# Recognition of a MarR family regulator by an antibody Fv

The target is a MarR family transcriptional regulator from Streptomycetaceae, possibly a single domain of the full protein. The site in question combines parts of two helices with short strands and their adjoining loops.

Target sequence: MPGALRQLVIDHLRAHPDEAFTATKISRVIEKSSGAIANALDKLVKDGVADQMSDRPGTYRMATPNDKA

Starting Fv: VH: QVQLVQSGAEVKKPGSSVKVSCKASGGTSNVYRISWVRQAPGQGLEWMGWILAGFGETNYAQKFQGRVIITADESSNTAYMELNSLKSEDTAVYYCAKRLISFVTDDDDNDYRYKFIWGQGTMVTVSS VL: DIVLTQTPLSLPVSLGDQASISCRSSQSVVGYYGDTLLHWYLQKPGQSPKLLIYKVSNRASGVPDRFSGSGSGTDFTLKISRVEAEDLGVYFCSQIDQSGTLTFGAGTKLELK

Predicted starting complex, target first:
Amino acid sequence: MPGALRQLVIDHLRAHPDEAFTATKISRVIEKSSGAIANALDKLVKDGVADQMSDRPGTYRMATPNDKA
Amino acid sequence: QVQLVQSGAEVKKPGSSVKVSCKASGGTSNVYRISWVRQAPGQGLEWMGWILAGFGETNYAQKFQGRVIITADESSNTAYMELNSLKSEDTAVYYCAKRLISFVTDDDDNDYRYKFIWGQGTMVTVSS
Amino acid sequence: DIVLTQTPLSLPVSLGDQASISCRSSQSVVGYYGDTLLHWYLQKPGQSPKLLIYKVSNRASGVPDRFSGSGSGTDFTLKISRVEAEDLGVYFCSQIDQSGTLTFGAGTKLELK
Repeated sequence: MPGALRQLVIDHLRAHPDEAFTATKISRVIEKSSGAIANALDKLVKDGVADQMSDRPGTYRMATPNDKA
Repeated sequence: QVQLVQSGAEVKKPGSSVKVSCKASGGTSNVYRISWVRQAPGQGLEWMGWILAGFGETNYAQKFQGRVIITADESSNTAYMELNSLKSEDTAVYYCAKRLISFVTDDDDNDYRYKFIWGQGTMVTVSS
Repeated sequence: DIVLTQTPLSLPVSLGDQASISCRSSQSVVGYYGDTLLHWYLQKPGQSPKLLIYKVSNRASGVPDRFSGSGSGTDFTLKISRVEAEDLGVYFCSQIDQSGTLTFGAGTKLELK
């Protein structure tokens, strides 16, 4: 299903909104490659649904609900 | 480096309310979870609830539902716990607590990930 | 809701004794990543709890090797091979569930006979 991976990543981030995750760590819960999850996370950041919290390694969390960006 | 500093001790009469503050300092992000736990003299630790600062979501222990209000002011990185309709059995030390590290990476098997940073505690005494 | 049941609630010892404290969980404490998220804390009078053992059996930094944790399923044990005066206090097992709820056992007071 198109968007199934996107929704699984969103669901994981939403369940832990005070934590920032690497793609590799999420891949241990979602049975998809860390590369696919990294791509999904990058799109979620571009769409304003997630925030990238660090670089090297990239970590990501759910964007704040009151943040219109 | 993260530090939680709580407001000072309070003496209250039955039927009144108390509001305890917990300021997070030392590089805390604008999204964090503050948990509130109390300990009556000679008793164990009792979880009261938490707030997700940034989202405003709260979760209260059933025992305190309807009496506790947990809020946060993101601009000051301060969380508050208000307990209403105080009784003598509410006499306790009230703690705020936050997990030490919120990043979940492949190197997260260290003990610091499972530690909580605790505020110094706020003694609330309810007596007539 | 998860309930952590500790036994005994009071454990009188002499210095040098072996001590054993049990914690039973009403349901699984396995986290999202397959780890068993059952932890032990020591609280001394007037202090906040301090982490002793994390994920069943891992000693936190600076914790002496006389402390050991074990267990599987829902049954967990903390052992002290030779009790020292600095070990006296209240021991709590603890976990955090998926909703962020902190759960503590009622505590075991380790005290001199």

Binder residues carry the prefix H: (heavy chain) or L: (light chain), and target residues have none. Numbering runs sequentially along each chain. All structures and all gains or losses in binding are computed, and none has been confirmed by experiment. Each mutant is built on and compared with the reference, the best design so far.

## CDR-H3, CDR-H1 and CDR-L1

The first mutant carries H:Leu100→Pro in CDR-H3. The starting Fv has no reliable placement on the target, so the leucine has no known partners. The predicted outcome for engagement of the target is essentially no change. The mutant is equally unplaced, and leucine stays.

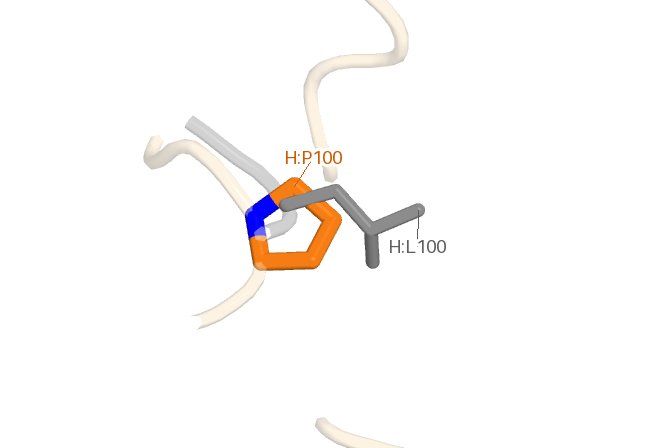
H:Leu100→Pro, with no target residue near enough to draw; close-ups show old side chains in gray, new ones in orange and target residues in blue. Here and below, any dashes link polar atoms that lie close in one sampled model; a bond that most other predictions lack is treated as absent in the text.

The next pairs H:Asn30→Ile in CDR-H1 with L:Tyr33→Leu in CDR-L1, again with no earlier contacts to consult. This variant is predicted to gain affinity and becomes the reference. The Fv now takes a definite position, in which L:Leu33 grazes Arg28 and Val29 and H:Ile30 has no lasting partner. Such sparse contacts do not explain the gain, and neither change can be credited alone.

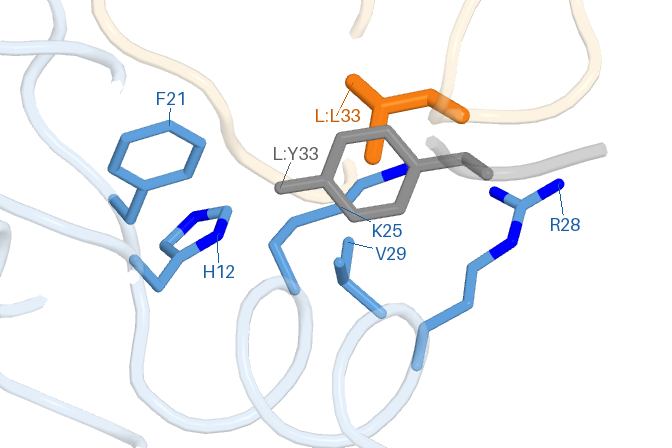
L:Tyr33→Leu near His12, Phe21, Lys25, Arg28 and Val29.

## The strand from Glu19 to Phe21

H:Arg99→Tyr, H:Phe103→Thr, H:Val104→His and L:Tyr32→Leu come together. H:Arg99 forms salt bridges with Asp18 and Glu19, and H:Phe103 lies against Ala20, Met53 and Thr59. H:Val104 touches Glu19, Phe21 and Lys25, while its backbone hydrogen-bonds to those of Ala20 and Thr22. L:Tyr32 contacts His12, His16, Phe21 and Val29 and hydrogen-bonds to Glu19.

Modelling suggests far poorer binding, and no dependable complex emerges. Losing a positive charge and two aromatic rings at once is a plausible cause.

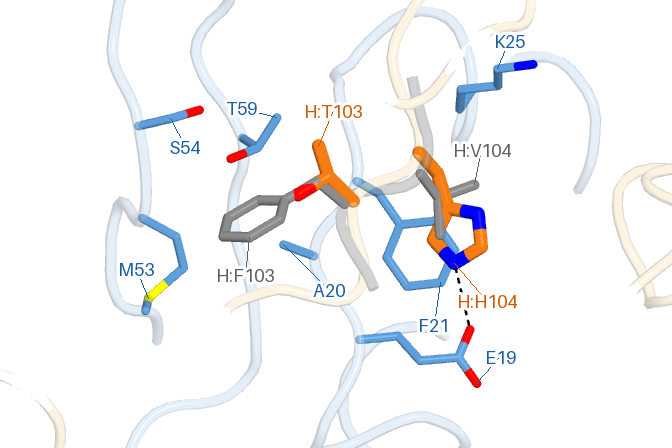
H:Val104→His and H:Phe103→Thr near Glu19, Ala20, Phe21, Lys25, Met53 and Thr59.

H:Val104→Ile revisits the valine beside Glu19, Phe21 and Lys25, this time alone. With it, the binder is expected to bind much more tightly, and the change is kept. Isoleucine retains both backbone hydrogen bonds and the packing against Phe21 and Lys25. It is β-branched like valine, which suits an extended backbone, and its extra carbon probably fills the space beside the ring and the lysine's aliphatic stem more fully.

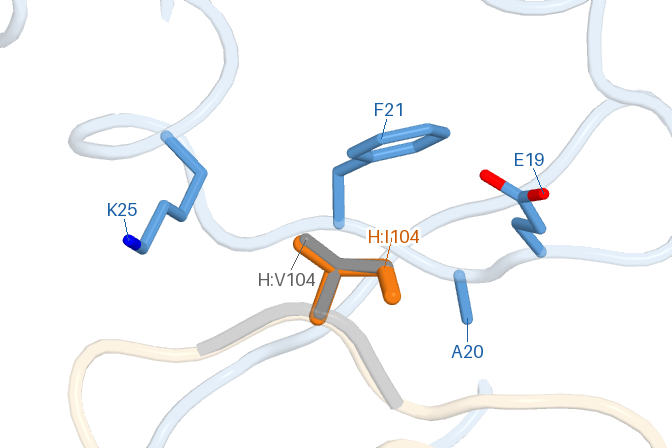
H:Val104→Ile beside Glu19, Ala20, Phe21 and Lys25.

## Around Asp18 and Glu19

Another mutant combines H:Ile30→Asn, H:Ser102→Thr, H:Asn110→Asp and H:Arg113→Glu. H:Ile30 brushes Thr64 and Asp67, H:Ser102 pairs its backbone with Asp18 and Ala20, H:Asn110 has no regular partner, and H:Arg113 rests against Glu19. Computed affinity falls far below the reference, and the Fv cannot be placed reliably. Added negative charge near an acidic patch may be responsible, though no change is isolated.

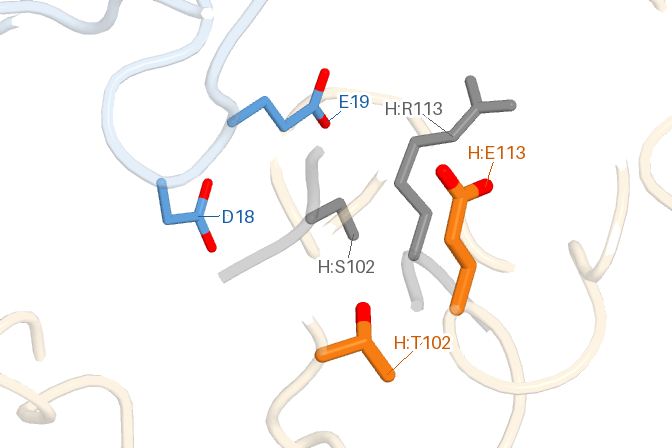
H:Arg113→Glu and H:Ser102→Thr near Asp18 and Glu19.

Next come H:Arg33→Lys, H:Leu52→Pro, H:Arg99→Asn and L:Tyr32→Phe. Both arginines form salt bridges with Asp18, and H:Arg99 also with Glu19. H:Leu52 touches Pro17 and Asp18, and L:Tyr32 hydrogen-bonds to Glu19. The predicted outcome is a large loss, with no settled binding mode. Every change alters a partner of the acidic pair, so the damage may be cumulative.

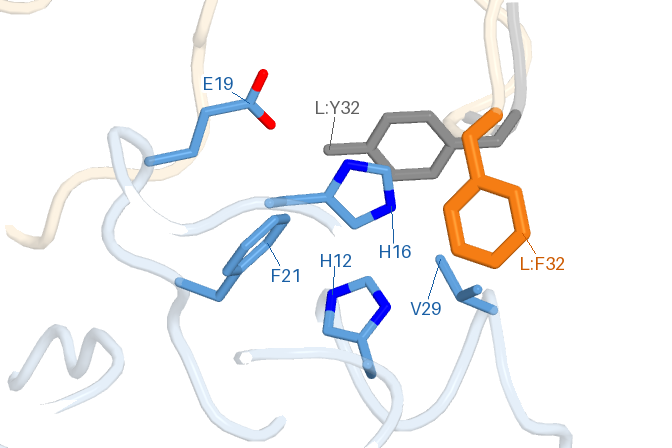
L:Tyr32→Phe among His12, His16, Glu19, Phe21 and Val29.

L:Tyr32→Lys replaces only the tyrosine that lies among His12, His16, Phe21 and Val29 and bonds to Glu19. This variant is predicted to lose much of its affinity, and its position becomes uncertain. Lysine could in principle pair with Glu19, but it lacks a flat ring. As the leucine and phenylalanine mutants also fare badly, albeit with other changes, the site probably wants both ring and hydroxyl.

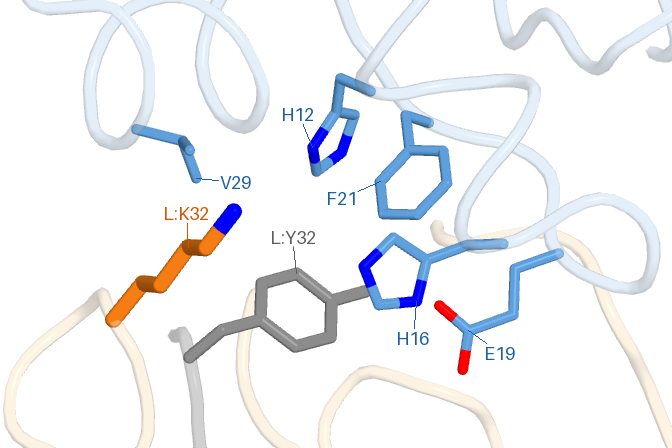
L:Tyr32→Lys among His12, His16, Glu19, Phe21 and Val29.

H:Leu100→Pro returns, now in a reference where the leucine just reaches Asp18. Modelling suggests much poorer binding. Proline makes no persistent contact, and Asp18 loses its salt bridge with H:Arg99 and its packing with H:Val31 and H:Ile101. New contacts appear, H:Val31 with Thr64 and both H:Ser102 and H:Ile104 with Glu19. In this setting proline seems to shift the loop away from Asp18.

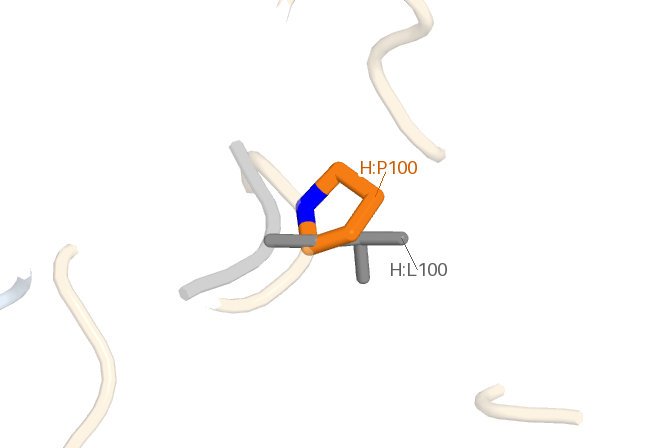
H:Leu100→Pro, with no target residue within drawing range.

## CDR-H2 and the tip of CDR-H3

H:Phe55→Leu alters a CDR-H2 ring that spreads over Pro17, Met62, Ala63, Thr64 and Pro65. With leucine, the binder is expected to bind far less tightly, and no convincing complex forms. The smaller side chain probably cannot cover this broad patch with its neighbours as they stand.

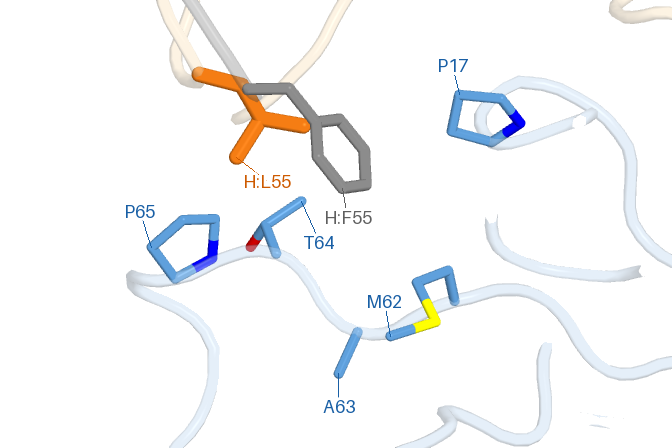
H:Phe55→Leu near Pro17, Met62, Ala63, Thr64 and Pro65.

H:Phe55→Tyr modifies the same ring, together with H:Ile104→Val at the contact with Phe21 and Lys25. Predicted affinity drops steeply relative to the reference, and the placement is lost. The return to valine undoes a large gain and might account for this, so the effect of tyrosine remains unknown.

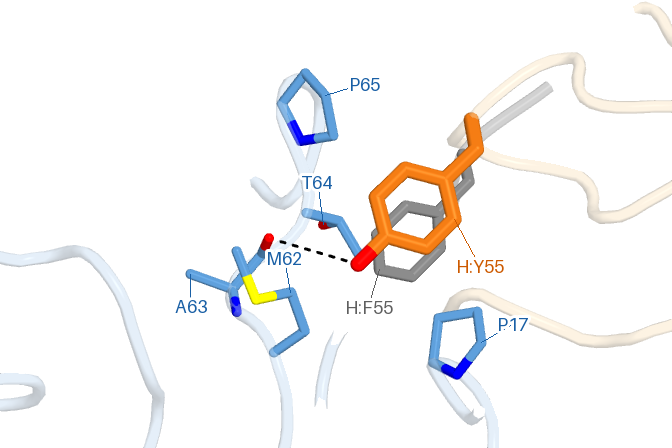
H:Phe55→Tyr near Pro17, Met62, Ala63, Thr64 and Pro65.

H:Arg99→Trp, H:Thr105→Ala, H:Asp106→Thr and L:Leu33→Val form the next mutant. H:Arg99 bridges Asp18 and Glu19, and H:Thr105 sits against Thr22 and Pro57. H:Asp106 lightly touches Thr24 and Lys25, as L:Leu33 does Arg28 and Val29. The computed outcome for engagement is a heavy loss, without a trustworthy complex. Removal of the arginine is a likely contributor, but it is never tested alone.

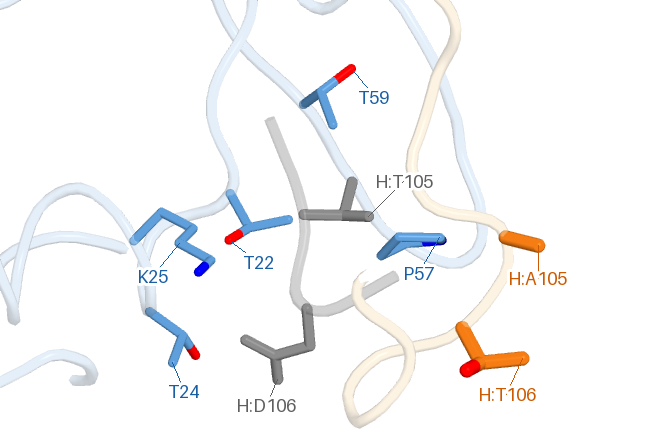
H:Thr105→Ala and H:Asp106→Thr near Thr22, Thr24, Lys25, Pro57 and Thr59.

Another combination joins H:Ile30→Asn, H:Leu52→Ile, H:Phe55→Leu and H:Phe103→Tyr. Beforehand, H:Ile30 skims Thr64 and Asp67, H:Leu52 meets Pro17 and Asp18, H:Phe55 covers Pro17 and Met62 through Pro65, and H:Phe103 contacts Ala20, Met53 and Thr59. This variant is predicted to gain affinity, and all four changes are kept.

H:Asn30 now hydrogen-bonds to Thr64, H:Ile52 keeps Pro17, H:Leu55 lies against Arg14 and Met62, and H:Tyr103 retains the phenylalanine's partners. H:Ser29 and the backbone of H:Val31 gain hydrogen bonds to Arg61. H:Val31 trades Asp18 for Met62, and H:Arg33 loses its salt bridge with Asp18. The loops appear to reseat together, which may explain why a leucine that is costly alone is accommodated here.

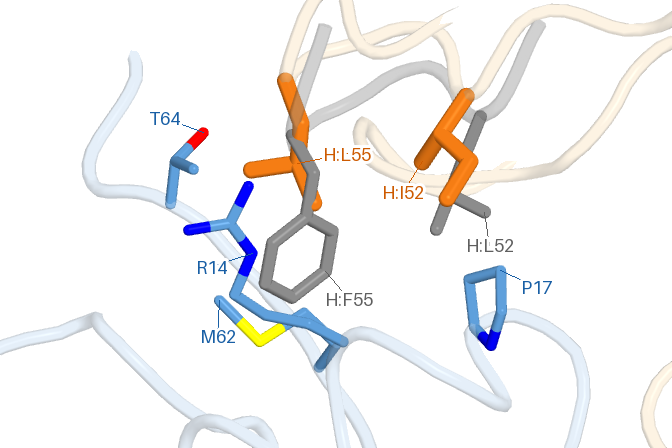
H:Phe55→Leu and H:Leu52→Ile near Arg14, Pro17, Met62 and Thr64.

H:Thr105→Tyr enlarges the residue that rests on Thr22 and Pro57. Modelling suggests far poorer binding, with no well-defined position for the Fv. The ring is probably too bulky for the space that threonine occupies.

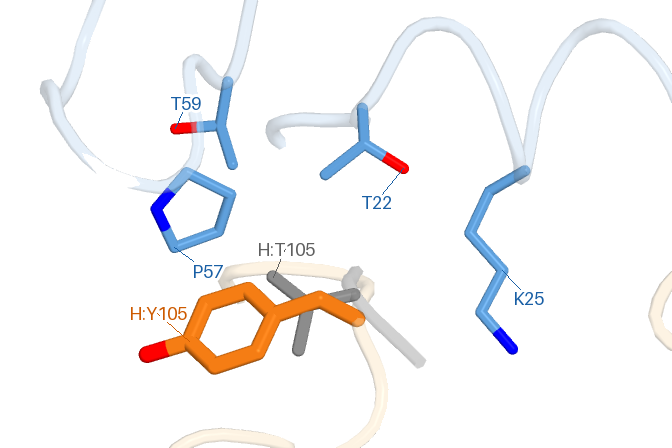
H:Thr105→Tyr near Thr22, Lys25, Pro57 and Thr59.

## The heavy-chain loops facing Asp18

H:Leu100→Pro is made in the current reference, where leucine again only grazes Asp18. With it, the binder is expected to bind more tightly, and proline is retained. It grazes Asp18 too, while H:Asn30 loses its bond to the Thr64 backbone and H:Arg99 its packing on Asp18. These contacts do not explain the gain. Proline may stiffen the loop in a shape that suits only the reseated interface, since the same change was neutral in one background and harmful in another.

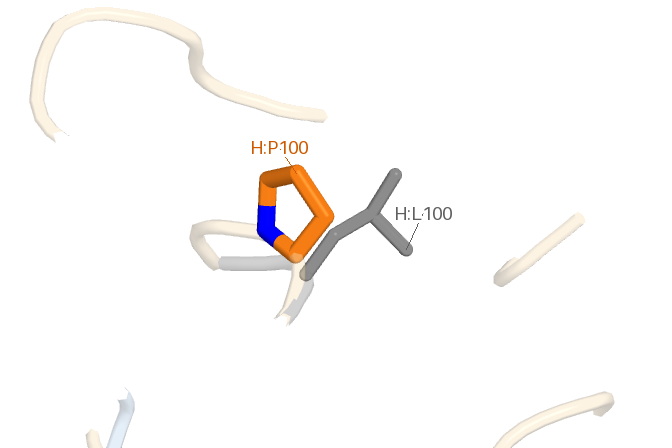
H:Leu100→Pro, shown without target residues because none lies close enough.

H:Ser102→Asn affects the residue whose backbone pairs with Asp18 and Ala20. Computed affinity decreases sharply relative to the reference. Those backbone bonds survive, but H:Val31 loses its hydrogen bond to Arg61 and H:Asp106 its salt bridge with Lys25. A larger side chain may displace the surrounding loops, which would also fit the earlier mutant containing threonine here.

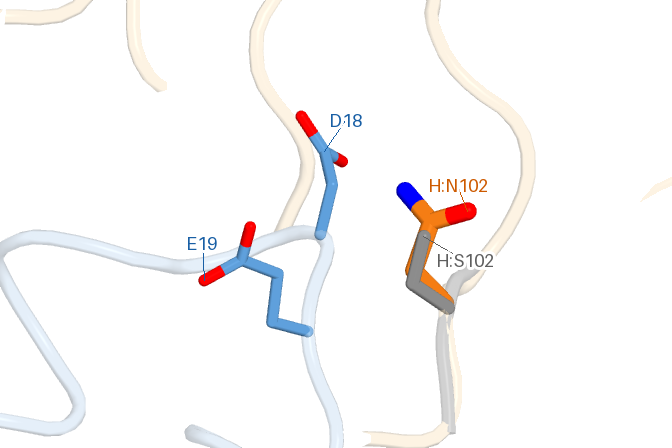
H:Ser102→Asn beside Asp18 and Glu19.

H:Tyr32→Phe removes the hydroxyl from a CDR-H1 residue in light contact with Pro17 and Asp18. The predicted outcome is a loss, and tyrosine stays. Phenylalanine brushes Asp18 and Arg61, and H:Asp106 gains a salt bridge with Arg28. The contacts offer no clear reason for the decline.

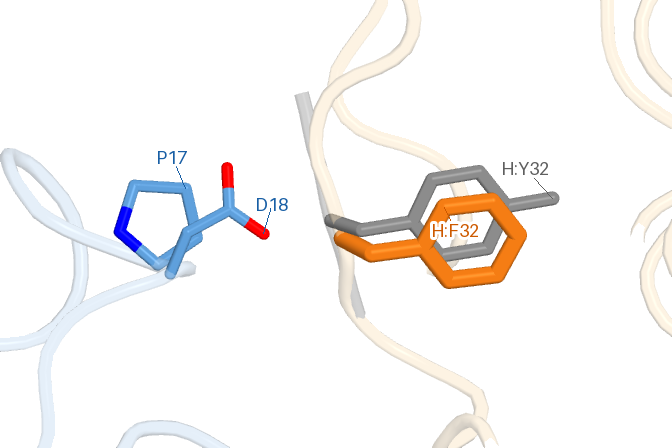
H:Tyr32→Phe near Pro17 and Asp18.

## The interface as a whole

The best design carries H:Leu52→Ile, H:Phe55→Leu, H:Leu100→Pro, H:Phe103→Tyr, H:Val104→Ile and L:Tyr33→Leu, with H:Asn30 restored. It is predicted to bind far better than the starting Fv, and its interface is modelled with confidence.

Its sequence: VH: QVQLVQSGAEVKKPGSSVKVSCKASGGTSNVYRISWVRQAPGQGLEWMGWIIAGLGETNYAQKFQGRVIITADESSNTAYMELNSLKSEDTAVYYCAKRPISYITDDDDNDYRYKFIWGQGTMVTVSS VL: DIVLTQTPLSLPVSLGDQASISCRSSQSVVGYLGDTLLHWYLQKPGQSPKLLIYKVSNRASGVPDRFSGSGSGTDFTLKISRVEAEDLGVYFCSQIDQSGTLTFGAGTKLELK

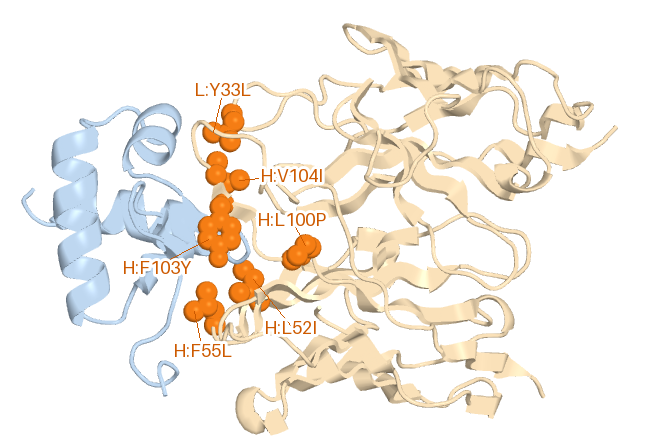
The final complex, with the target in pale blue, the binder in pale orange and the side chains that differ from the start as orange spheres.

The predictions favor a CDR-H3 that pairs its backbone with Asp18, Ala20 and Thr22. Along it they favor a small H:Ser102, an aromatic residue at H:103 against Ala20, Met53 and Thr59, H:Ile104 against Phe21 and Lys25, and a compact H:Thr105 by Pro57. Charges are complementary, with H:Arg99 facing Glu19 and H:Asp106 facing Lys25. L:Tyr32 supplies a ring for His16, Phe21 and Val29 and a hydroxyl for Glu19. On the other flank, CDR-H1 hydrogen-bonds to Arg61, while aliphatic residues at H:52 and H:55 cover Pro17 and Met62.

The predictions disfavor extra bulk at H:102 or H:105 and the loss of either L:Tyr32 or H:Tyr32. On weaker evidence, they also disfavor removing H:Arg99 or adding acidic residues near Asp18 and Glu19. H:Leu55 and H:Pro100 are favored only alongside the other heavy-chain changes and should not be assumed to transfer alone.